# A minibinder against a DUF4262 domain-containing protein

An arginine stood out at this site, projecting from a helix close to a valine and a glutamate, with a β-strand running nearby. The target was a DUF4262 domain-containing protein from Micrococcaceae, and the binder was a 78-residue miniprotein. Nothing was measured experimentally; all structures and binding effects were computational predictions.

Target sequence: MYGNAVQFIENPDPTKTFGYTVGLTAHGHPEFLVRGLDMVTTCELLNPLAQRVIATGEIFGHQHTAHYLGQQLLYFMRIPDADAHLLEAVVRYGTAMTALEIHIIDSWPPPPELLAEAARRDGTGCGSDTSWWGRPSAN

Starting binder: MKNREFTEKEKELINELFDLAMENPNVNVYKGSYTGYFHIEAISGDSVKLTKSEDETFEEFFEKAKKLMEEFIKKVKQ

Backbone model:
Amino acid sequence: MYGNAVQFIENPDPTKTFGYTVGLTAHGHPEFLVRGLDMVTTCELLNPLAQRVIATGEIFGHQHTAHYLGQQLLYFMRIPDADAHLLEAVVRYGTAMTALEIHIIDSWPPPPELLAEAARRDGTGCGSDTSWWGRPSAN
Amino acid sequence: MKNREFTEKEKELINELFDLAMENPNVNVYKGSYTGYFHIEAISGDSVKLTKSEDETFEEFFEKAKKLMEEFIKKVKQ
């Protein structure tokens, strides 16, 4: 069975720290990316999600939700310009690679700013706001 | 932002590192291929880091990282 790896990118500003999967592209699925978490939490979030894709064939997409810990949910958003950010995934998969950003939210619906950003990303693929990559996942 | 393209040999080595990581769930691998960084960590807490020196090529660095990763995985499995 093919697995995944997790890359972790530290930043002096912890809100700009992020991690992402490498391996889901081989299964016809976007990679996952999460921001603002430490390395252990990043791996504990991403590895089980990656296994749901790899082992069960579950499909996640833009504006989907999934259960997380306790009452919290995951909210998935398309990443415009993923190849500018998931650099190690680009090395392996080139331009075939796409990605979903994960936000941990406390309940449905997501905060209004997050919903607005998801709407901006719907169908365009244009990543005009690079500061999005450094924002904390606090809602 | 655009980064340099890797040679075919460099891509081969980088992909072998990913293959080793994906085959060995008891270790975590974190790398910066463009900056010459490599970090492998076992569940036990043992870890090794490498940073590319100016005196070696990226190909030499990735070869060294691959050998180190193979040795580390072998040691951890014992």

In the starting model, the binder's first helix met that arginine, target Arg92, through hydrogen bonds from Asn15 and a salt bridge from Asp19. Binder Phe6 and Ile14 rested on target Val91, and the binder's first strand lay beside target Gln7 and Phe8.

## The first strand and the N-terminal loop

With isoleucine in place of binder Val29, the complex was predicted to be far more tightly bound. This first-strand valine had only grazed target Val6 and Gln7. Isoleucine packed against target Ala5 and paired its backbone with Val6, and the pose shifted. The extra carbon may have helped seat one strand against the other. This mutant became the best design so far.

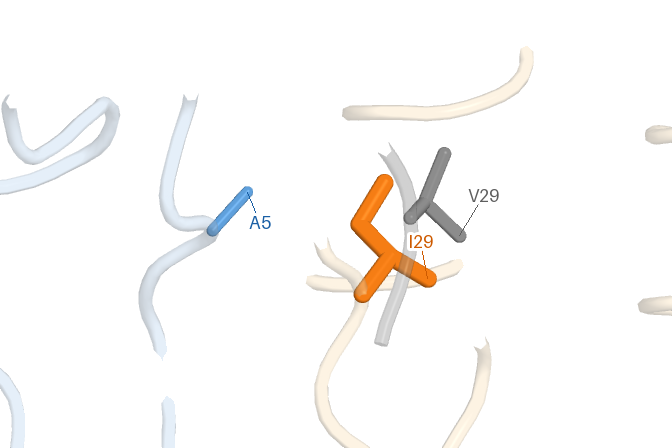
Isoleucine in place of binder Val29 beside target Ala5, with the old side chain gray, the new one orange and the target's residues blue. Only one of the repeated predictions is pictured each time, with dashes for its possible hydrogen bonds; the text goes by what most predictions agree on, which may be fewer bonds.

Applied to that design, valine in place of Phe6 strongly disfavored predicted binding. From the N-terminal loop, the ring had covered target Leu87, Glu88 and Val91, whereas valine made no lasting contact. It was probably too short to reach this largely nonpolar patch, and Phe6 was kept.

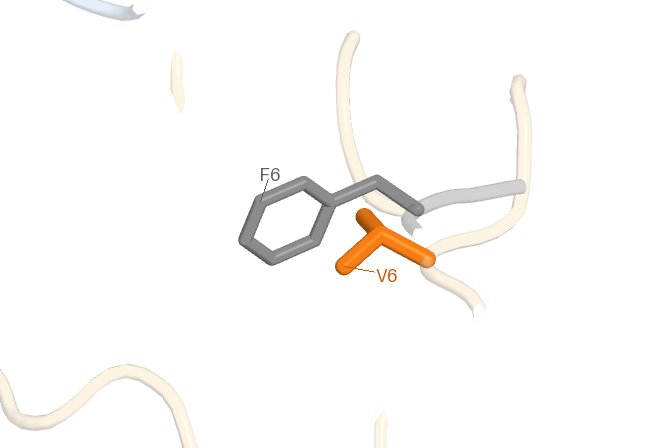
Valine in place of Phe6, with the old binder laid onto the new pose and no target residue close enough to draw.

## The first helix and the loop after it

With tryptophan in place of Phe18, glycine in place of Met22 and glutamate in place of Tyr37, the modelled complex seemed far more loosely bound. In the helix, Phe18 had sat among target Ala5, Val22, Glu88 and Arg92, and Met22 against Asn4, Val22 and Gly23. Tyr37, on the second strand, had touched target Met39. No reliable pose emerged, so crowding, lost packing and the new charge could not be told apart. The mutant was dropped.

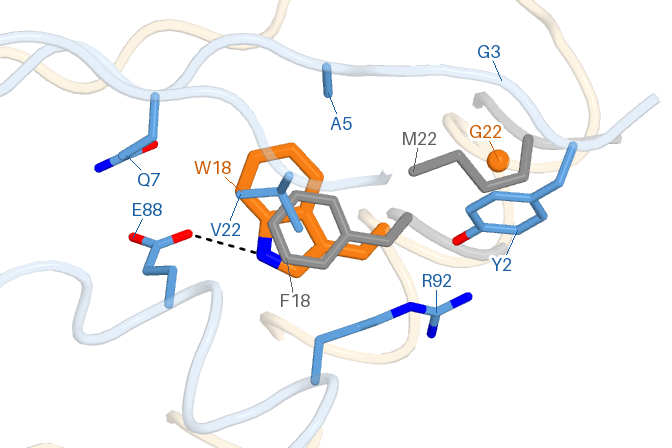
Tryptophan in place of Phe18 and glycine in place of Met22, with target Tyr2, Gly3, Ala5, Gln7, Val22, Glu88 and Arg92.

For the mutant with alanine in place of Pro25, the computed verdict was a badly impaired binder. The loop proline had leaned on target Met1 and made a backbone hydrogen bond with Tyr2. Alanine only packed against Tyr2, and binder Ile43 also lost Met1. Proline's rigid ring had probably shaped the loop to receive the target's N-terminus, and it stayed.

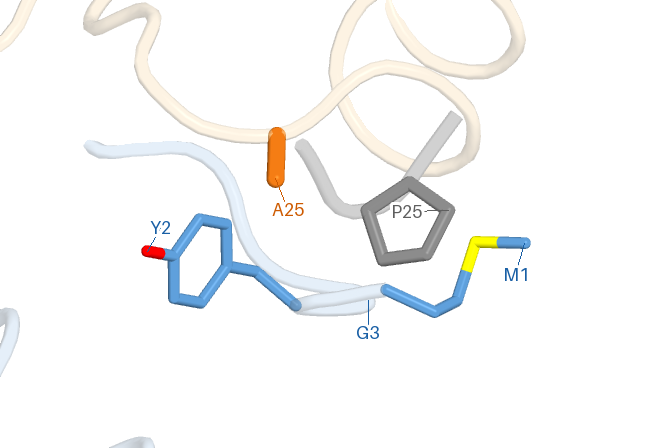
Alanine in place of Pro25, near target Met1, Tyr2 and Gly3.

## Along the paired strands

Serine in place of Asn26, together with glutamine in place of Lys31, gave a binder likely tighter than the best design so far. Loop position 26 only brushed target Met1 and Tyr2 either way. On the strand, glutamine kept lysine's hydrogen bonds to target Val6, Gln7 and Phe8 but gave up the salt bridge to Glu88. Binder Ser33 and Tyr34 gained backbone hydrogen bonds to target Glu10, which may have outweighed that loss. Both substitutions were carried forward, with neither tested alone.

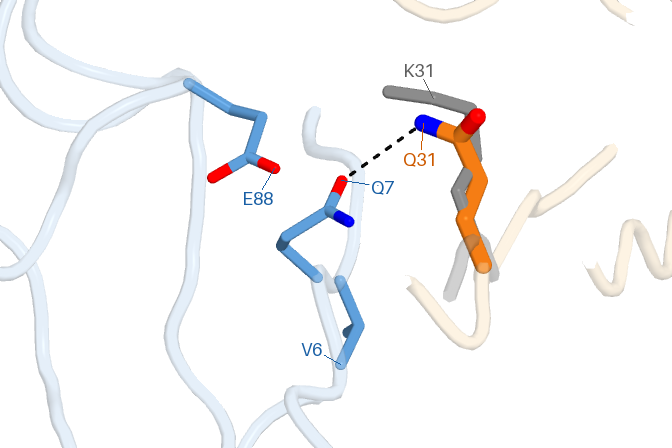
Glutamine in place of Lys31, with target Val6, Gln7 and Glu88.

When tyrosine was introduced in place of Asn3 and phenylalanine in place of Tyr30, the predicted verdict was impairment. In the N-terminal loop, Tyr3 went beyond asparagine's faint contacts, hydrogen-bonding to target His85 and packing on Leu87 and Arg135. Phe30 kept the strand's contacts with target Val6, Met39 and Cys43. However, binder Ser33 lost its backbone bond to target Phe8, and both it and Tyr34 lost theirs to Glu10. The new contacts apparently did not compensate, and the pair was set aside.

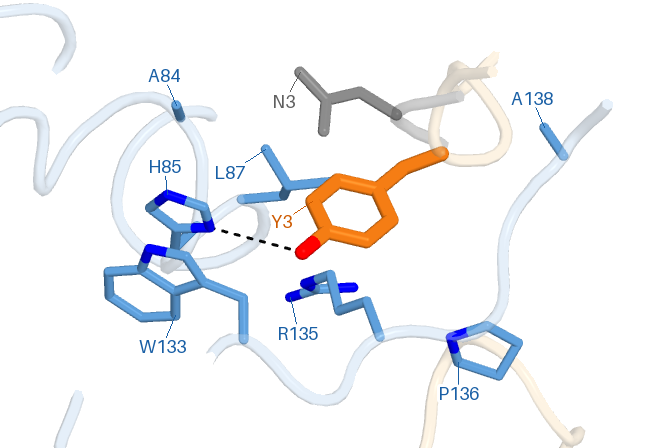
Tyrosine in place of Asn3, with target residues including His85, Leu87 and Arg135.

Applied together, lysine in place of Asp19, glutamate in place of Asn28 and serine in place of Gly32 heavily disfavored modelled binding. Helix residue Asp19 had formed the salt bridge to target Arg92. On the strand, Asn28 had lain against target Tyr2, and Gly32 had skimmed Phe8 and Glu10. The mutant could not be placed with confidence and was discarded. Repulsion between lysine and Arg92 was a plausible but untested cause.

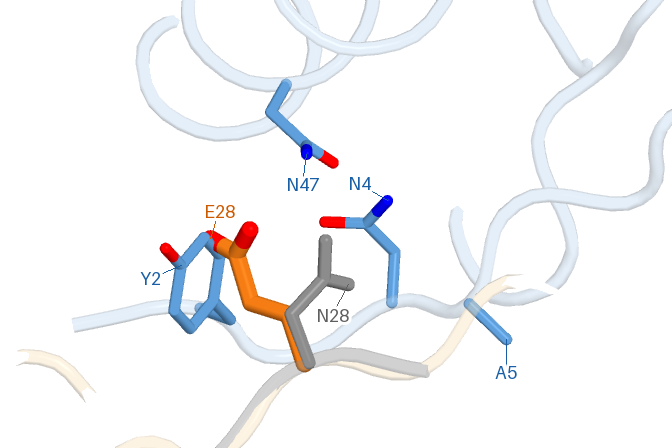
Glutamate in place of Asn28, laid onto the earlier design's pose, with target Tyr2, Asn4, Ala5 and Asn47.

With tyrosine in place of Ile29, phenylalanine in place of Tyr30 and arginine in place of Ser33, the computed complex seemed more tightly bound. Both strand positions kept their contacts. In the following loop, Arg33 retained serine's backbone bonds to target Phe8 and Glu10, packed along Ile9, Leu87 and Glu88, hydrogen-bonded to the His85 backbone and formed a salt bridge with Glu88. A long, positively charged side chain appeared to suit this greasy but acidic spot, although its share of the gain was not isolated. This became the best design so far.

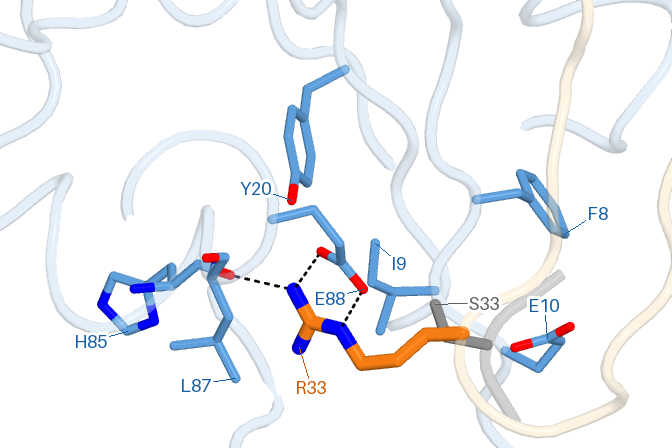
Arginine in place of Ser33, among target Phe8, Ile9, Glu10, Tyr20, His85, Leu87 and Glu88.

## The face toward the target's helix

For the mutant with lysine in place of Arg4 and leucine in place of Met22, the prediction was a severely impaired binder. Loop position 4 hardly touched target Leu87 with either side chain. Leucine kept target Gly23 and Arg92, lost Val22, and moved toward Met1, Gly3 and Asn4. Binder residues 33 to 35 lost their backbone bonds to target Glu10, suggesting a disturbance across the interface. Neither substitution was kept.

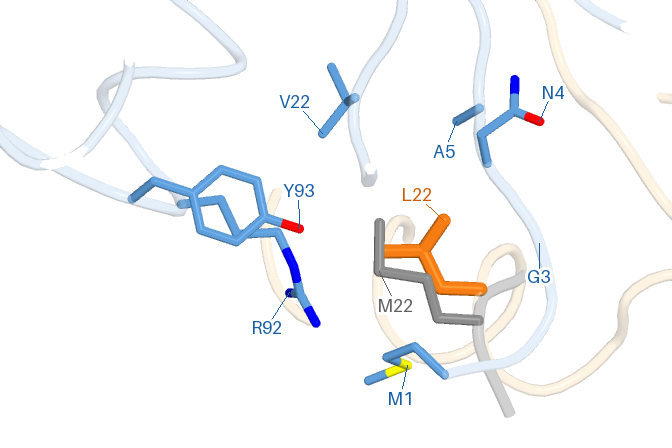
Leucine in place of Met22, with target residues including Met1, Gly3, Asn4, Val22 and Arg92.

Tyrosine in place of Asn3, serine in place of Asn15 and alanine in place of Gly32 gave a binder likely far looser than the best design so far. Asn3 had made no steady contact and Gly32 only marginal ones, while Asn15 had hydrogen-bonded to target Arg92. Without a dependable pose, the contacts could not explain the result, and the mutant was dropped.

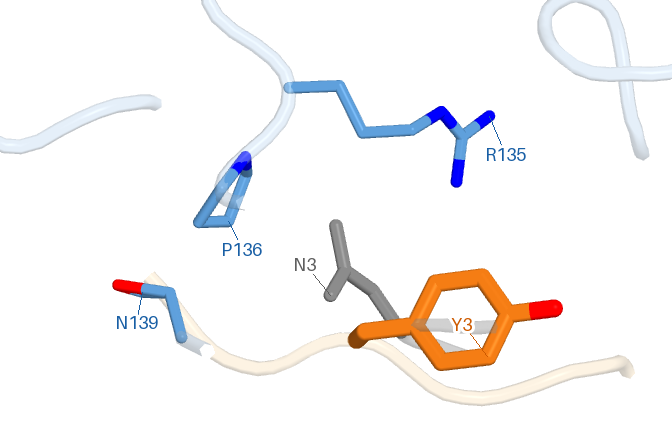
Tyrosine in place of Asn3, laid onto the earlier design's pose, near target Arg135, Pro136 and Asn139.

When glutamate was introduced in place of Lys11, the computed verdict was a large impairment. This helix lysine had rested on target Val91, whereas glutamate brought a negative charge close to target Glu88. The pose shifted, and binder Phe6 lost Leu87, Glu88 and Val91. Charge repulsion was the likely trigger, and lysine stayed.

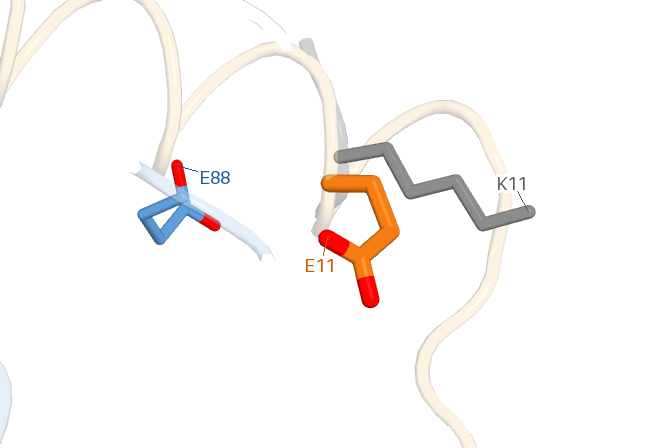
Glutamate in place of Lys11 near target Glu88, with the old binder laid onto the new pose.

## The loops flanking the first strand, and the helix beside it

Applied to the best design so far, serine in place of Thr35 was about neutral for predicted binding. Both loop residues packed against target Glu10 and held it through backbone and side-chain hydrogen bonds. Threonine's methyl group therefore seemed dispensable, but with no gain the design was left unchanged.

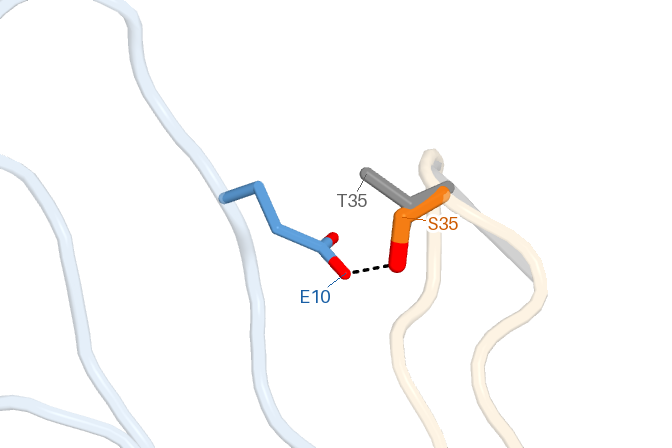
Serine in place of Thr35, beside target Glu10.

With tyrosine in place of Phe18 and alanine in place of Ser26, the modelled complex seemed much more loosely bound. Tyrosine kept the ring's contacts and added a hydrogen bond to target Glu88, while alanine lost serine's light touch on target Tyr2. The pose shifted, pulling binder Pro25 and Asn28 off the target's N-terminus. Either substitution could have been responsible, and both were dropped.

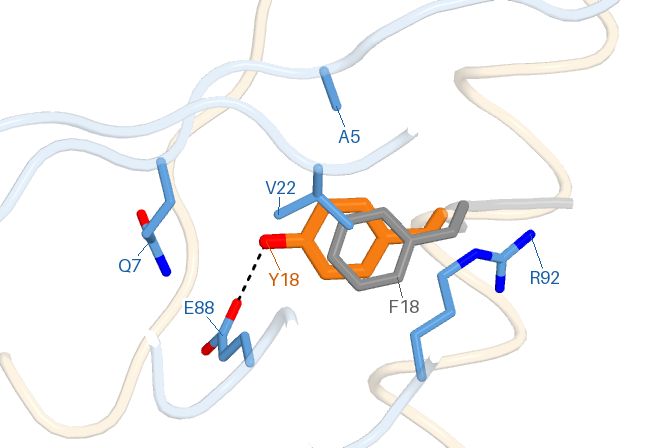
Tyrosine in place of Phe18, among target Ala5, Gln7, Val22, Glu88 and Arg92.

For the mutant with leucine in place of both Gly32 and Tyr34, the predicted verdict was a greatly impaired binder. Leu32 gained a backbone bond to target Gln7. Leu34 left tyrosine's partners, target Ile9 and Glu10, for Leu87, Glu88 and Val91. In the shifted pose, binder Phe6 lost Leu87 and Glu88, and Lys11 lost Val91. The new packing seemed to displace existing contacts, and the mutant was not kept.

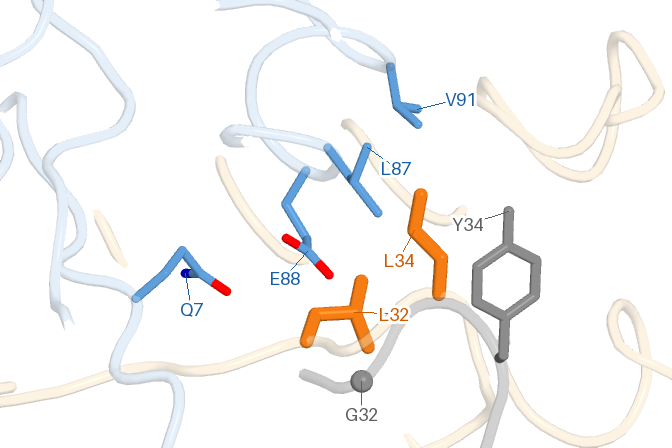
Leucine in place of Gly32 and Tyr34, with the old binder laid onto the new pose, near target Gln7, Leu87, Glu88 and Val91.

Leucine in place of Met22, on its own, gave a binder likely much looser than the best design so far. Leucine packed on target Gly3, Asn4 and Gly23 and bonded to the Gly3 backbone, but left Val22 and Arg92. Binder Pro25 lost its bond to target Tyr2, and Arg33 its bond to Glu10. The branched side chain probably fitted less well than flexible methionine, which was retained.

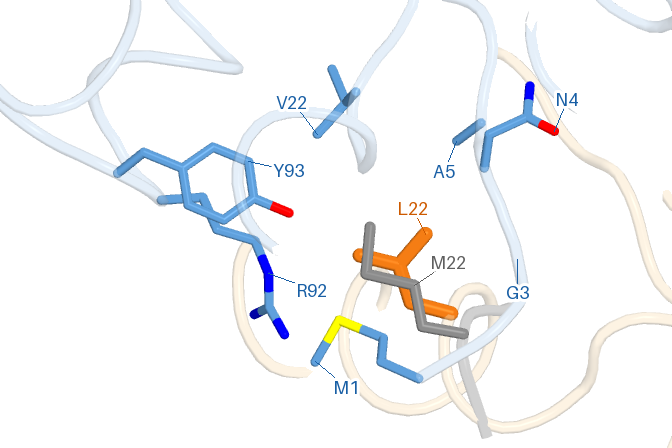
Leucine in place of Met22, with target residues including Gly3, Asn4, Val22 and Arg92.

When serine was introduced in place of Asn15 along with leucine in place of Met22, the modelled verdict was impairment. Serine preserved the hydrogen bonds to target Arg92. Leucine touched target Asn4 and Val22 and again bonded to Gly3, but the pose shifted and binder Phe6 lost its patch. The drop was milder than with leucine alone, for reasons the contacts left unclear. The mutant was set aside.

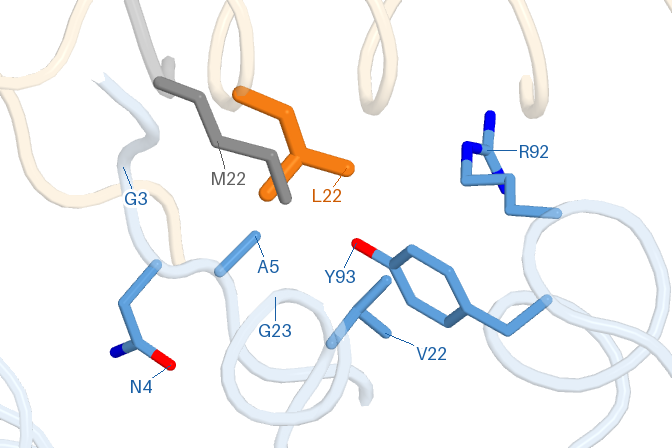
Leucine in place of Met22, with target residues including Gly3, Asn4, Val22, Gly23 and Arg92.

## The resulting design

The best design overall carried Ser26, Tyr29, Phe30, Gln31 and Arg33. It was predicted to bind far better than the start, with a confidently modelled interface.

Final binder: MKNREFTEKEKELINELFDLAMENPSVNYFQGRYTGYFHIEAISGDSVKLTKSEDETFEEFFEKAKKLMEEFIKKVKQ

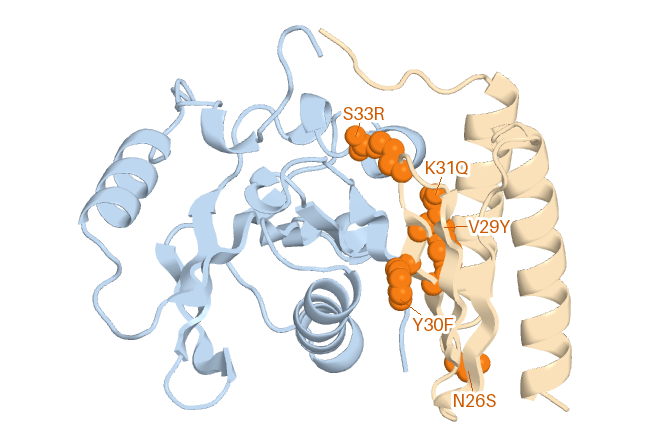
The whole final complex, with the target pale blue, the binder pale orange and side chains that differ from the start as orange spheres.

## What this target wanted

The predictions favored a binder strand, from residue 29 into the loop at 33, paired with the backbone of target Val6 and Phe8 and continuing into hydrogen bonds with Glu10. Along it, they favored isoleucine or tyrosine at 29 against target Ala5, an aromatic ring at 30 over Met39 and Cys43, and a small hydroxyl side chain at 35. Glutamine at 31 and arginine at 33, the latter reaching target Glu88, were favored as parts of combined substitutions.

Toward the target's helix, the models favored a large ring at binder position 6 over Leu87 and Val91, and lysine at 11. Target Arg92 was held by a hydrogen-bonding side chain at 15, aspartate at 19 and phenylalanine at 18, though none was tested alone. Methionine at 22 and proline at 25 were each preferred to the single alternative tried alone.

The predictions argued against shrinking Phe6, putting an acid at 11 near target Glu88, or using leucine at 22. Every mutant that replaced Gly32 or Phe18 also fared badly, though always with other substitutions present. New contacts brought no predicted benefit when they came at the expense of the Phe6 patch, the hold on the target's N-terminus or the backbone bonds to Glu10.